User: One feature stands out on this target, oxidized purine nucleoside triphosphate hydrolase from Dermacoccus: a phenylalanine held between two glycines on a loop. I have the target and a starting minibinder of 88 residues.
Target: MSEPIETCLVVVTRTLEGRTHLLLGEKLRGFGQGRMVVPGGKVDPGEAPRRAAARELFEETSLRVNDADLDARGVVTFAFPDGGGVDMRVHVFVTDAAAGEPKDSDELLVTWVPVDALPTSRMWPDNVHWLPAALAGGFDEATFTYAADGATLASHTGI
Starting binder: MSEEVERRVEELRRRARRLDMLIEFGPDEEREEYGEELREIKRMLEELLREARSEDDAELEREIEELMRKVERLEEELEEMYGIFFPN

Predicted complex (target, then binder):
Amino acid sequence: MSEPIETCLVVVTRTLEGRTHLLLGEKLRGFGQGRMVVPGGKVDPGEAPRRAAARELFEETSLRVNDADLDARGVVTFAFPDGGGVDMRVHVFVTDAAAGEPKDSDELLVTWVPVDALPTSRMWPDNVHWLPAALAGGFDEATFTYAADGATLASHTGI
Amino acid sequence: MSEEVERRVEELRRRARRLDMLIEFGPDEEREEYGEELREIKRMLEELLREARSEDDAELEREIEELMRKVERLEEELEEMYGIFFPN
């Protein structure tokens, strides 16, 4: 029996040229290399997910956010019942209050993307299901079950 | 014949995908175990590559070589993230 890995994601929004954008990055190395991802990472043992979210955002993008300005918008579980991955529990945060300009890092090449023009073919397939809910006020819990290939979404519940 | 080799390659591919996630997100104290499993996968792929070559199955050879390259990248990432395999 294994516990799901605890992680977090931070959906950073800004209004640019009259349109809501969110911050994505091209993952440069590690799991998911080549995909366009929301910033985030591992929640360390003993660390509150909100604290991890602010820390990871700064490490990956140089953006700073106060813990109090992170809105918890739901929890996503990724399940791999056929062994194509490791179960993961993701704490989703949204903020429009991150300060500074995003900078590329060794992890991510960052870019602002209009929320109505997301590059879905380059993103993980679960994103199209939970991102709209997170932006519209949040959800409680959702579970996304991946097929044995670890890349194809087999089913989902809670959204 | 080649079905059994393909099945074993697919099993090793699944193990490599799990390690890809664990190296980045898994418990730090298990890093030595991840490295040992990667080395085991690599040895098994080398054996399967020899079998694919002896059967002259070029498509299977390419699949195995591709997975070996992925395993080698994971070994490099593990060393870089830990900063240290240092013998060091």
């Amino acid at each position: 029996m294994s516990e799901p890995i605890e992680t977090c994601l931070v959906v950073v929004t800004r209004t640019l040229e009259g349109r809501t954008h969110l911050l994505l990055g091209e993952k440069l190395r590690g799991f998911g290399q080549g995909r366009m991802v929301v910033p985030g990472g591992k929640v360390d043992p003993g660390e509150a997910p909100r604290r991890a979210a602010a820390r990871e955002l700064f490490e990956e993008t140089s953006l700073r956010v106060n813990d109090a300005d992170l809105d918890a918008r739901g929890v996503v579980t990724f399940a791999f019942p056929d062994g194509g991955g490791v179960d993961m529990r993701v704490h989703v945060f949204v903020t429009d209050a991150a300060a500074g300009e995003p900078k590329d890092s060794d992890e991510l090449l960052v870019t602002w993307v209009p929320v109505d023009a997301l590059p879905t073919s380059r993103m993980w397939p679960d994103n199209v299901h939970w991102l709209p809910a997170a932006l519209a006020g949040g959800f409680d819990e959702a579970t996304f079950t991946y097929a044995a290939d670890g890349a194809t979404l087999a089913s989902h519940t809670g959204i | 014949m080649s079905e059994e080799v393909e099945r074993r390659v697919e099993e090793l591919r699944r193990r490599a995908r799990r390690l890809d996630m664990l190296i980045e997100f898994g418990p730090d104290e298990e890093r030595e175990e991840y490295g040992e499993e990667l080395r085991e996968i690599k040895r098994m792929l080398e054996e399967l590559l020899r079998e694919a070559r002896s059967e002259d199955d070029a498509e299977l050879e390419r699949e195995i070589e591709e997975l070996m390259r992925k395993v080698e990248r994971l070994e490099e990432e593990l060393e870089e993230m830990y900063g240290i395999f240092f013998p060091n």
How does the binder meet that phenylalanine?

Advisor: It is target Phe31, and the binder's first helix lies over it. Binder Asp20, Met21 and Phe25 all touch it, and Glu24 bonds to its backbone while pairing with target Lys27. Phe25 also reaches Ile5, Thr7 and Met88, and Asp28 pairs with target Lys42. The poses and the binding effects discussed here are all computed, so however plausible they look, they remain predictions, not measurements.

User: Take the first variant: Met21Gln with Glu24Tyr. Met21 covers target Phe31, Phe80, Gly85 and Val86, and Glu24 has the Lys27 salt bridge. What happens?

Advisor: Computed binding goes down sharply, so the baseline stays. The model settles on no reliable pose, so there are no new contacts to read. One plausible factor is the loss of Glu24's negative charge beside Lys27, but the pair can't be separated here.

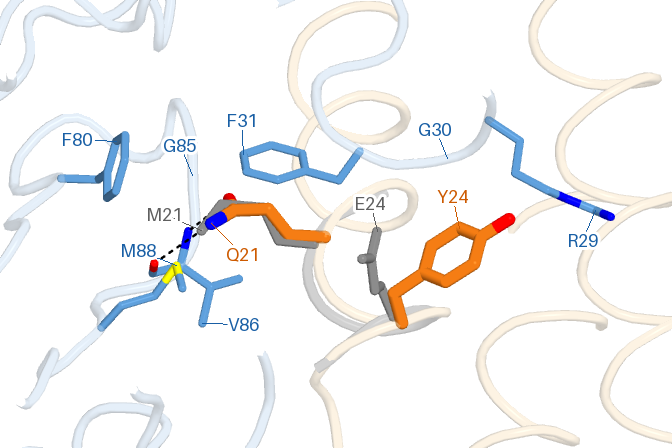
Met21Gln and Glu24Tyr, with target residues including Phe31, Val86 and Met88: old side chains gray, new ones orange, target blue. Only one of the repeated predictions is pictured each time, with dashes for its possible hydrogen bonds; the description keeps to bonds found in a majority of the models.

User: Next, Glu24Tyr comes with Arg17Asn, Asp20Asn and Ala58Glu. Arg17 bonds to the backbone of target Ala148 and Asp149, Asp20 rests on Phe31, and Ala58 touches nothing. Does this group fare better?

Advisor: It is less likely to bind than the baseline, by the model, and is dropped. Tyr24 now lies against target Gly30 and Phe31 but no longer pairs with Lys27. Asn17 keeps only the Asp149 bond, and Asn20 just grazes Phe31. The lost charge pairing probably contributes, though four replacements share the result.

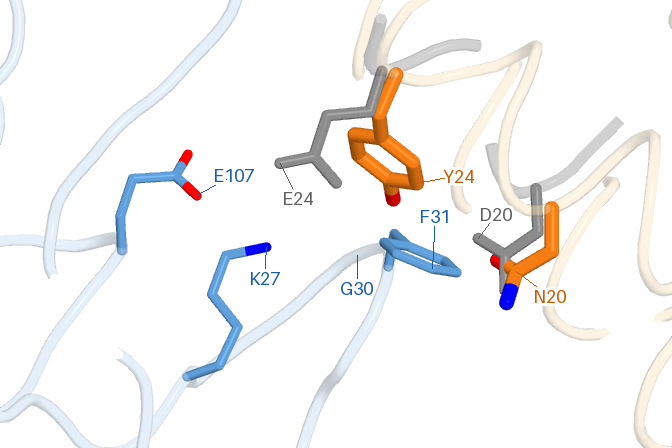
Glu24Tyr and Asp20Asn, near target Lys27, Gly30, Phe31 and Glu107.

User: What about Leu22Arg, Glu24Asp, Phe25Ile and Gly26Asp together? Leu22 sits on target Val86, Phe25 fills the patch around Ile5, Phe31 and Met88, and Gly26 bonds to Lys42 through its backbone.

Advisor: Predicted affinity falls a long way, and the baseline is unchanged. Asp24 still pairs with Lys27, and Asp26 gains a salt bridge with Lys42, while Asp28 loses its own. Ile25 keeps Ile5, Lys42 and Met88 but gives up Phe31, Thr7 and Gly41. The smaller, non-aromatic side chain may fill that patch less well, though this variant can't isolate it.

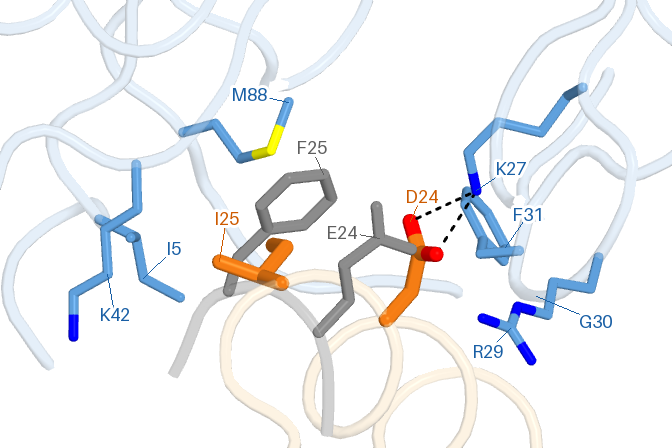
Phe25Ile and Glu24Asp, with target residues including Ile5, Lys27, Phe31 and Met88.

User: Now Met21Trp with Pro27Val. Met21 is the residue over Phe31 and Phe80; Pro27, in the loop after the helix, only brushes Lys42. Would a large aromatic suit position 21?

Advisor: Not in this pairing: the variant is far less likely to bind, by the model, and isn't kept. No dependable pose emerges, so the new contacts are unknown. Tryptophan's bulk may be hard to fit, but Pro27Val can't be cleared.

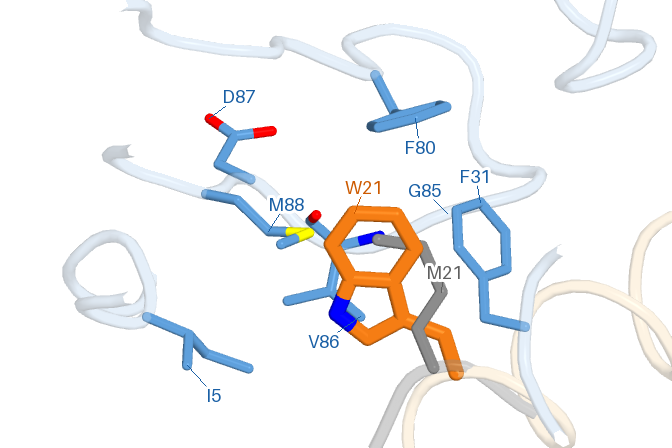
Met21Trp, with target residues including Phe31, Phe80, Val86 and Met88.

User: Then Phe25Tyr, alongside Arg17Asn, Arg53Glu and Phe85Val. Phe25 is in the Ile5 and Met88 patch, Arg17 bonds near Asp149, and the other two touch nothing. What does the added hydroxyl do?

Advisor: Computed binding stays about level, so nothing is carried forward. Tyr25 touches every target residue that Phe25 did, and Asn17 holds the Asp149 backbone bond while losing the one at Ala148. Keeping the aromatic ring likely preserves the patch.

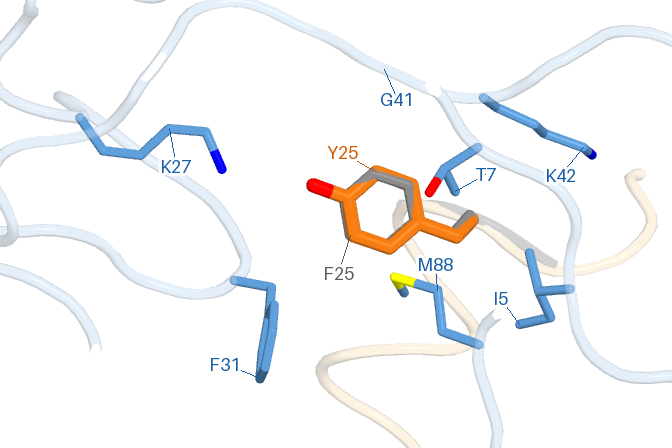
Phe25Tyr, with target residues including Ile5, Phe31, Lys42 and Met88.

User: Consider Arg18Gly with Asp20Trp. Arg18 lies along target Gly83, Gly85 and Val86, and Asp20 sits on Phe31. Does more aromatic surface there pay off?

Advisor: Predicted affinity falls, and the baseline holds. Trp20 does gain contact with Gly30, including a backbone bond, and keeps Phe31. Gly18, however, has no side chain and only skims the glycine loop, while Arg17 loses its hold on Ala148 and Asp149. Those losses may outweigh the tryptophan's gains.

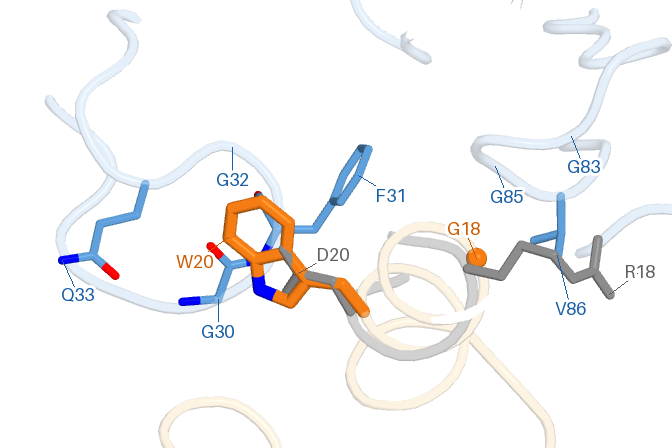
Asp20Trp and Arg18Gly, with target residues including Gly30, Phe31, Gly83 and Val86.

User: The next variant has Leu22Met, Phe25Gln, Glu77Gln and Glu80Ile. Leu22 touches Val86 and Phe25 fills its patch; on the third helix, Glu77 and Glu80 skirt the loop from Arg29 to Gln33. How does it do?

Advisor: It is much less likely to bind, by the model, so all four are discarded. The predicted pose is too uncertain to give contacts. A polar glutamine is a poor match for the greasy surface of Ile5, Phe31 and Met88, which may explain part of the drop.

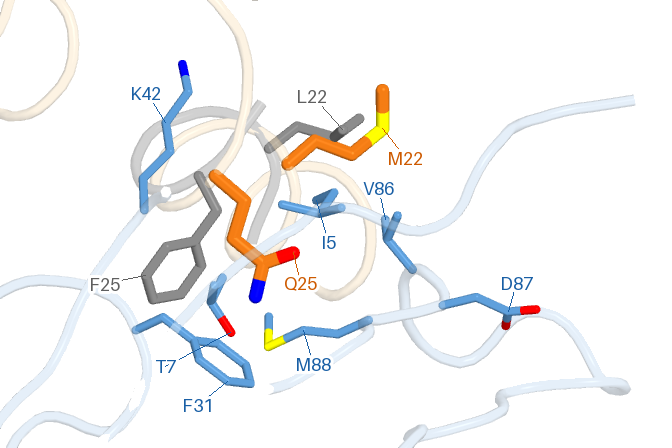
Phe25Gln and Leu22Met, laid onto the earlier design's pose, near target residues including Ile5, Phe31, Val86 and Met88.

User: Glu24Phe and Pro27Gln come next. Glu24 pairs with Lys27 but sits close to the like-charged Glu107, so might a neutral ring help?

Advisor: There is a large drop in computed binding, and the baseline stands. Again no trustworthy pose appears. Phenylalanine can't form a salt bridge with Lys27, a likely cost, although Pro27Gln changes at the same time.

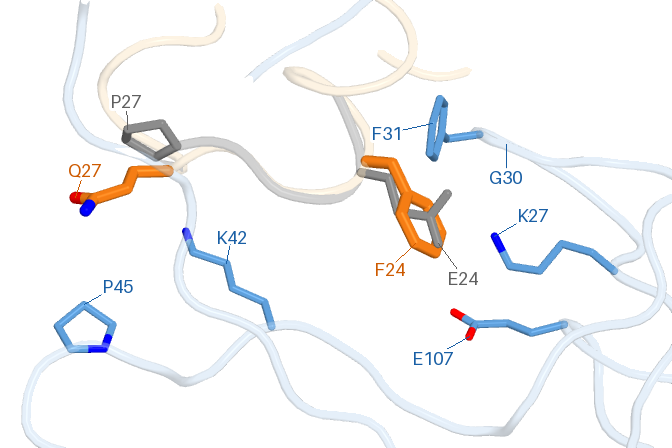
Glu24Phe and Pro27Gln, with target residues including Lys27, Phe31, Lys42 and Glu107.

User: What if two side chains are trimmed: Arg14Ala and Asp20Ser? Arg14 lies on target Gly83, and Asp20 on Phe31.

Advisor: Predicted affinity is essentially unchanged, and neither replacement is kept. Ala14 and Ser20 each make only slight contact with their old neighbours, while Arg17 picks up Gly150. Both positions seem to tolerate small side chains, at least together.

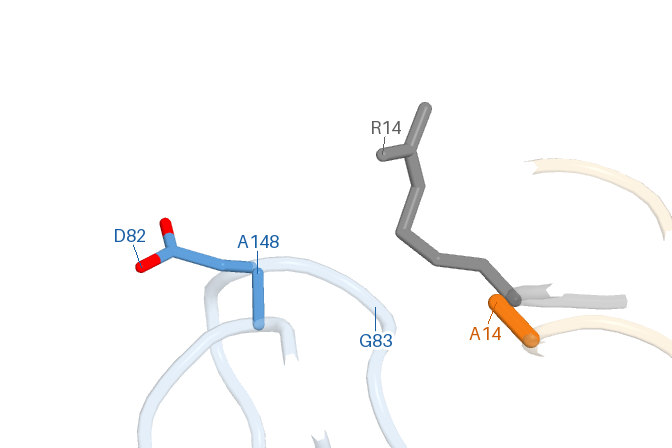
Arg14Ala, near target Asp82, Gly83 and Ala148.

User: Asp20Tyr with Met21Asp puts a ring at 20 and a charge at 21, where the baseline has Asp20 on Phe31 and Met21 across Phe31, Phe80 and Val86. And the outcome?

Advisor: By the model, this variant is far less likely to bind, so the baseline remains. The pose is unresolved. A negative charge at 21 would face largely nonpolar surface, which probably hurts, but the tyrosine's share is unknown.

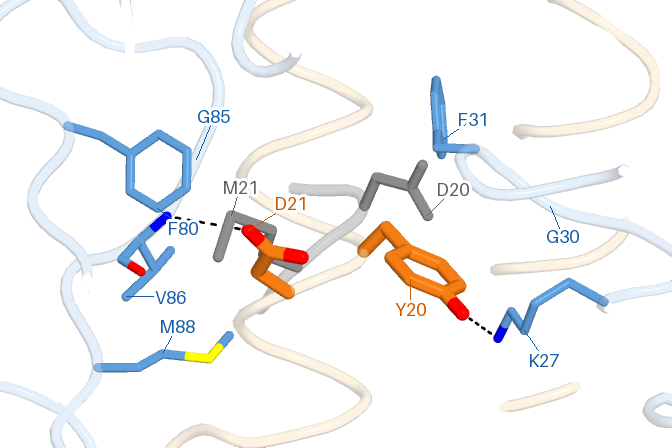
Met21Asp and Asp20Tyr, with target residues including Phe31, Phe80, Val86 and Met88.

User: Now four at once: Arg13Gln, Met21Gln, Phe25Tyr and Glu80Tyr. Arg13 touches nothing, Met21 and Phe25 cover the Phe31 region, and Glu80 barely reaches Arg29.

Advisor: Computed binding goes up, and all four replacements enter the baseline. Gln21 keeps Phe31, Gly85 and Val86, gives up Phe80, and bonds to Val86's backbone. Tyr25 holds the whole patch. Tyr80 lies on Arg29 and bonds to Asp106, and Glu77 now pairs with Arg29. The added polar contacts on the third helix may help, though credit can't be divided.

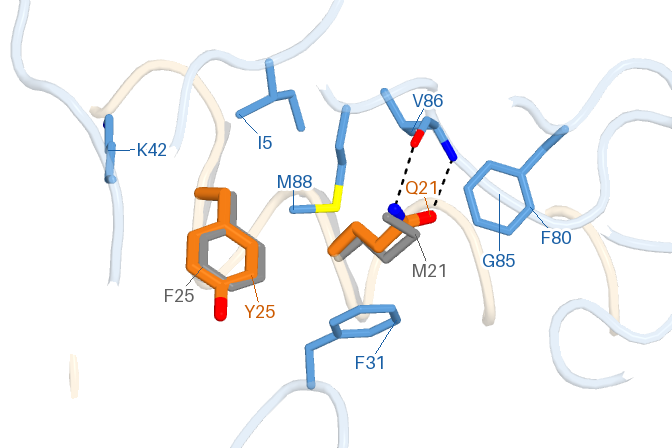
Phe25Tyr and Met21Gln, with target residues including Ile5, Phe31, Val86 and Met88.

User: From that new baseline, try Arg17Asn with Met81Lys. Arg17 bonds to the backbone of Gly84 and Ala148 and rests on Asp149; Met81 touches nothing.

Advisor: Predicted affinity rises again, so Asn17 and Lys81 join the baseline. Asn17 makes a single bond, to Asp149's backbone, and Lys81 sits near the like-charged Lys42. Neither change looks like a gain on paper, so the contacts don't explain the improvement.

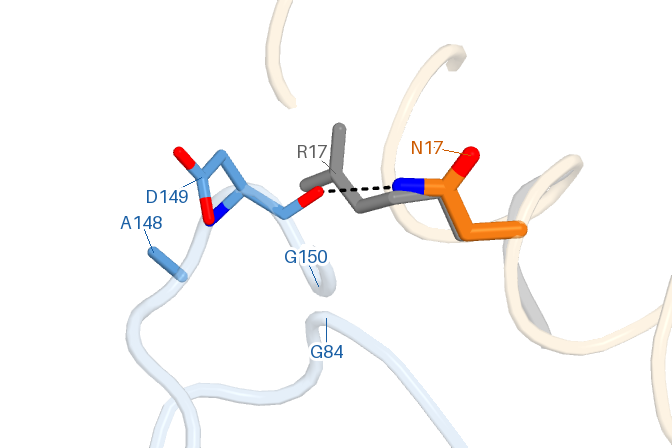
Arg17Asn, near target Gly84, Ala148, Asp149 and Gly150.

User: Glu24Tyr returns on this improved background, with Met1Gly at the untouched N-terminus. Glu24 still pairs with Lys27 and bonds to Phe31's backbone. Does the new setting change the answer?

Advisor: No, the variant is less likely to bind, by the model, and the baseline is kept. Tyr24 does find contacts, with Lys27, Gly30, Phe31 and a bond to Glu107. But the Lys27 salt bridge is gone, and so is Asp28's with Lys42. Losing two charge pairs is the likeliest reason.

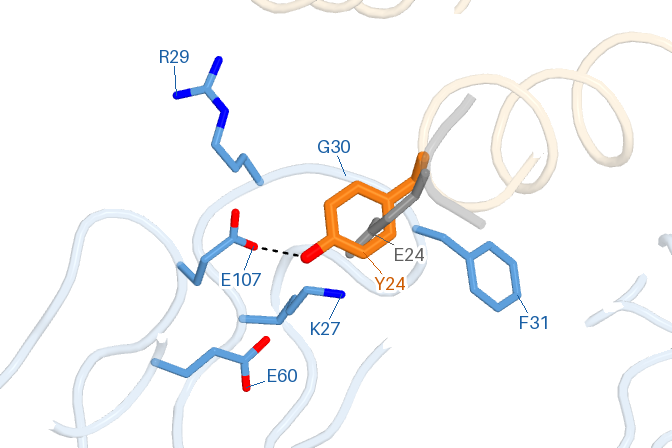
Glu24Tyr, with target residues including Lys27, Phe31 and Glu107.

User: Suppose Glu24Tyr is paired instead with Asp56Glu, in a loop away from the target?

Advisor: Predicted affinity falls here too, and nothing is adopted. Tyr24 makes the same contacts, the same two salt bridges vanish, and Glu56 touches nothing. That points towards position 24 as the source.

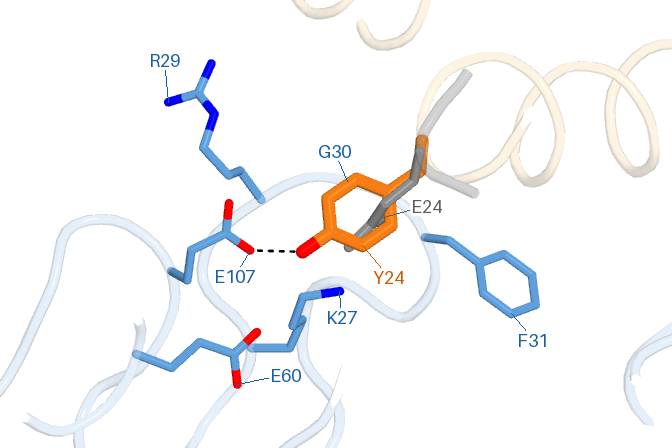
Glu24Tyr paired with Asp56Glu, near target residues including Lys27, Phe31 and Glu107.

User: Next come Arg14Met, Gln21Arg, Asp28Glu and Tyr80Arg. Arg14 lies on Gly83 and Gly84, Gln21 on Phe31 and Val86, Asp28 pairs with Lys42, and Tyr80 meets Arg29 and Asp106.

Advisor: Computed binding drops steeply, leaving the baseline as it was. Arg21 actually gains contacts, with Phe80 and the backbone of Gly84 and Gly150. Elsewhere, Glu28 misses Lys42, and Arg80 crowds the like-charged Arg29, whose salt bridge with Glu77 is lost. That repulsion is a probable factor among four changes.

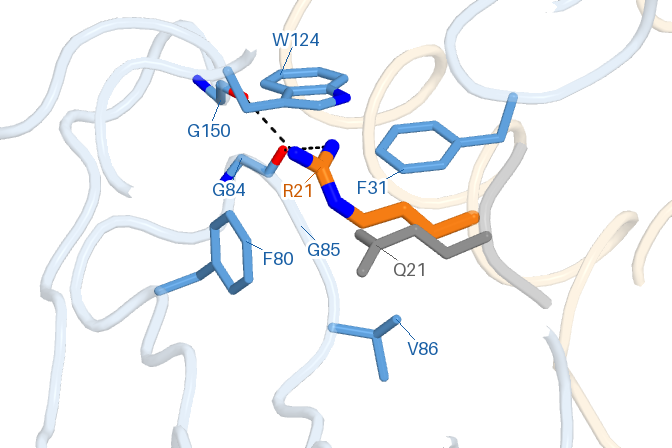
Gln21Arg, with target residues including Phe31, Phe80, Val86 and Gly150.

User: And Glu24Tyr with Asp57Leu, another loop residue that touches nothing?

Advisor: The variant is less likely to bind, by the model, so the baseline persists. Tyr24 bonds to both Lys27 and Glu107, yet Asp28 again loses Lys42. Hydrogen bonds may not make up for the missing charge pairs.

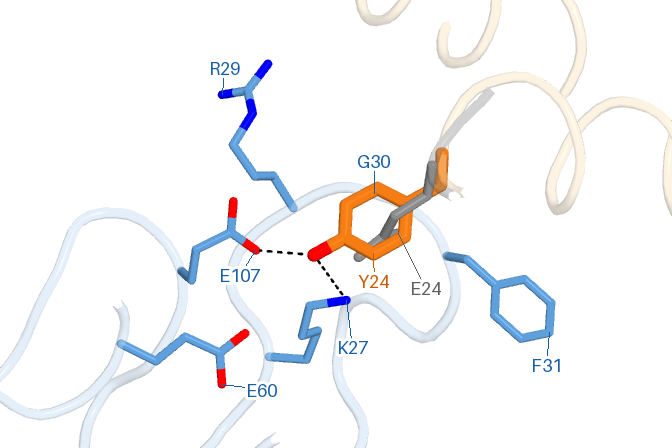
Glu24Tyr paired with Asp57Leu, near target residues including Lys27, Phe31 and Glu107.

User: Last, Glu24Tyr with Arg69Ala, on the third helix and clear of the target?

Advisor: Once more, computed binding goes down, and the baseline stays. Tyr24 bonds to Lys27 and Glu107, and Glu77 gains Gly30's backbone, but both salt bridges are still lost, the same likely cause as before.

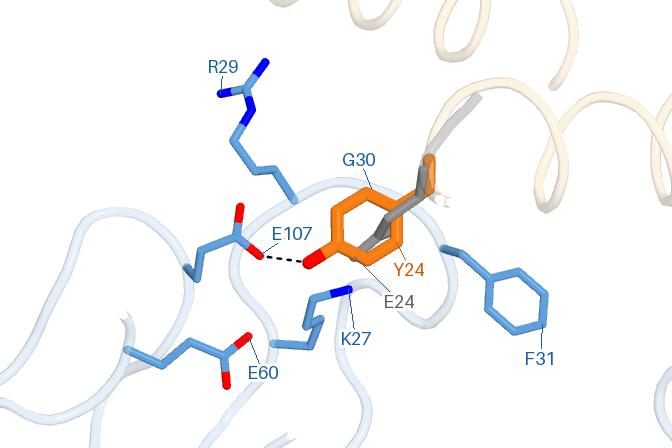
Glu24Tyr paired with Arg69Ala, near target residues including Lys27, Phe31 and Glu107.

User: So which design ends up best, and what does this target want from a binder?

Advisor: The best is the baseline carrying Arg13Gln, Arg17Asn, Met21Gln, Phe25Tyr, Glu80Tyr and Met81Lys, predicted to bind far better than the start.
Final binder: MSEEVERRVEELQRRANRLDQLIEYGPDEEREEYGEELREIKRMLEELLREARSEDDAELEREIEELMRKVERLEEELEYKYGIFFPN

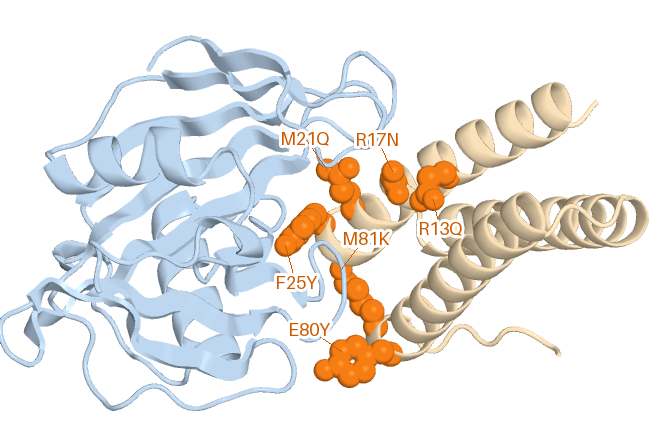
The whole final complex, target pale blue and binder pale orange, with the side chains that differ from the start as orange spheres.

User: And the lessons, position by position?

Advisor: The predictions favor a first helix that covers Phe31 and reaches its neighbours. Position 25 wants an aromatic ring: phenylalanine and tyrosine both serve, while isoleucine and glutamine appear only in variants that fall sharply. Position 24 wants glutamate, for Lys27. Tyrosine there lowers the prediction in every variant tried, whatever accompanies it, and phenylalanine and aspartate do no better in their mixed sets.

At 21, glutamine works in the best design, so the site accepts a polar, uncharged side chain; tryptophan, aspartate and arginine all come with large losses, never tested alone. Asp28 is worth keeping for Lys42, since even glutamate misses it, though that too is a mixed result. Position 17 can shrink to asparagine, and 14 and 20 seem to tolerate small residues.

On the third helix, Glu77 and Tyr80 suit Arg29 and Asp106. Avoid placing a positive charge at 80, beside Arg29. Above all, a new side chain can gain contacts and still lose overall if it costs a salt bridge elsewhere.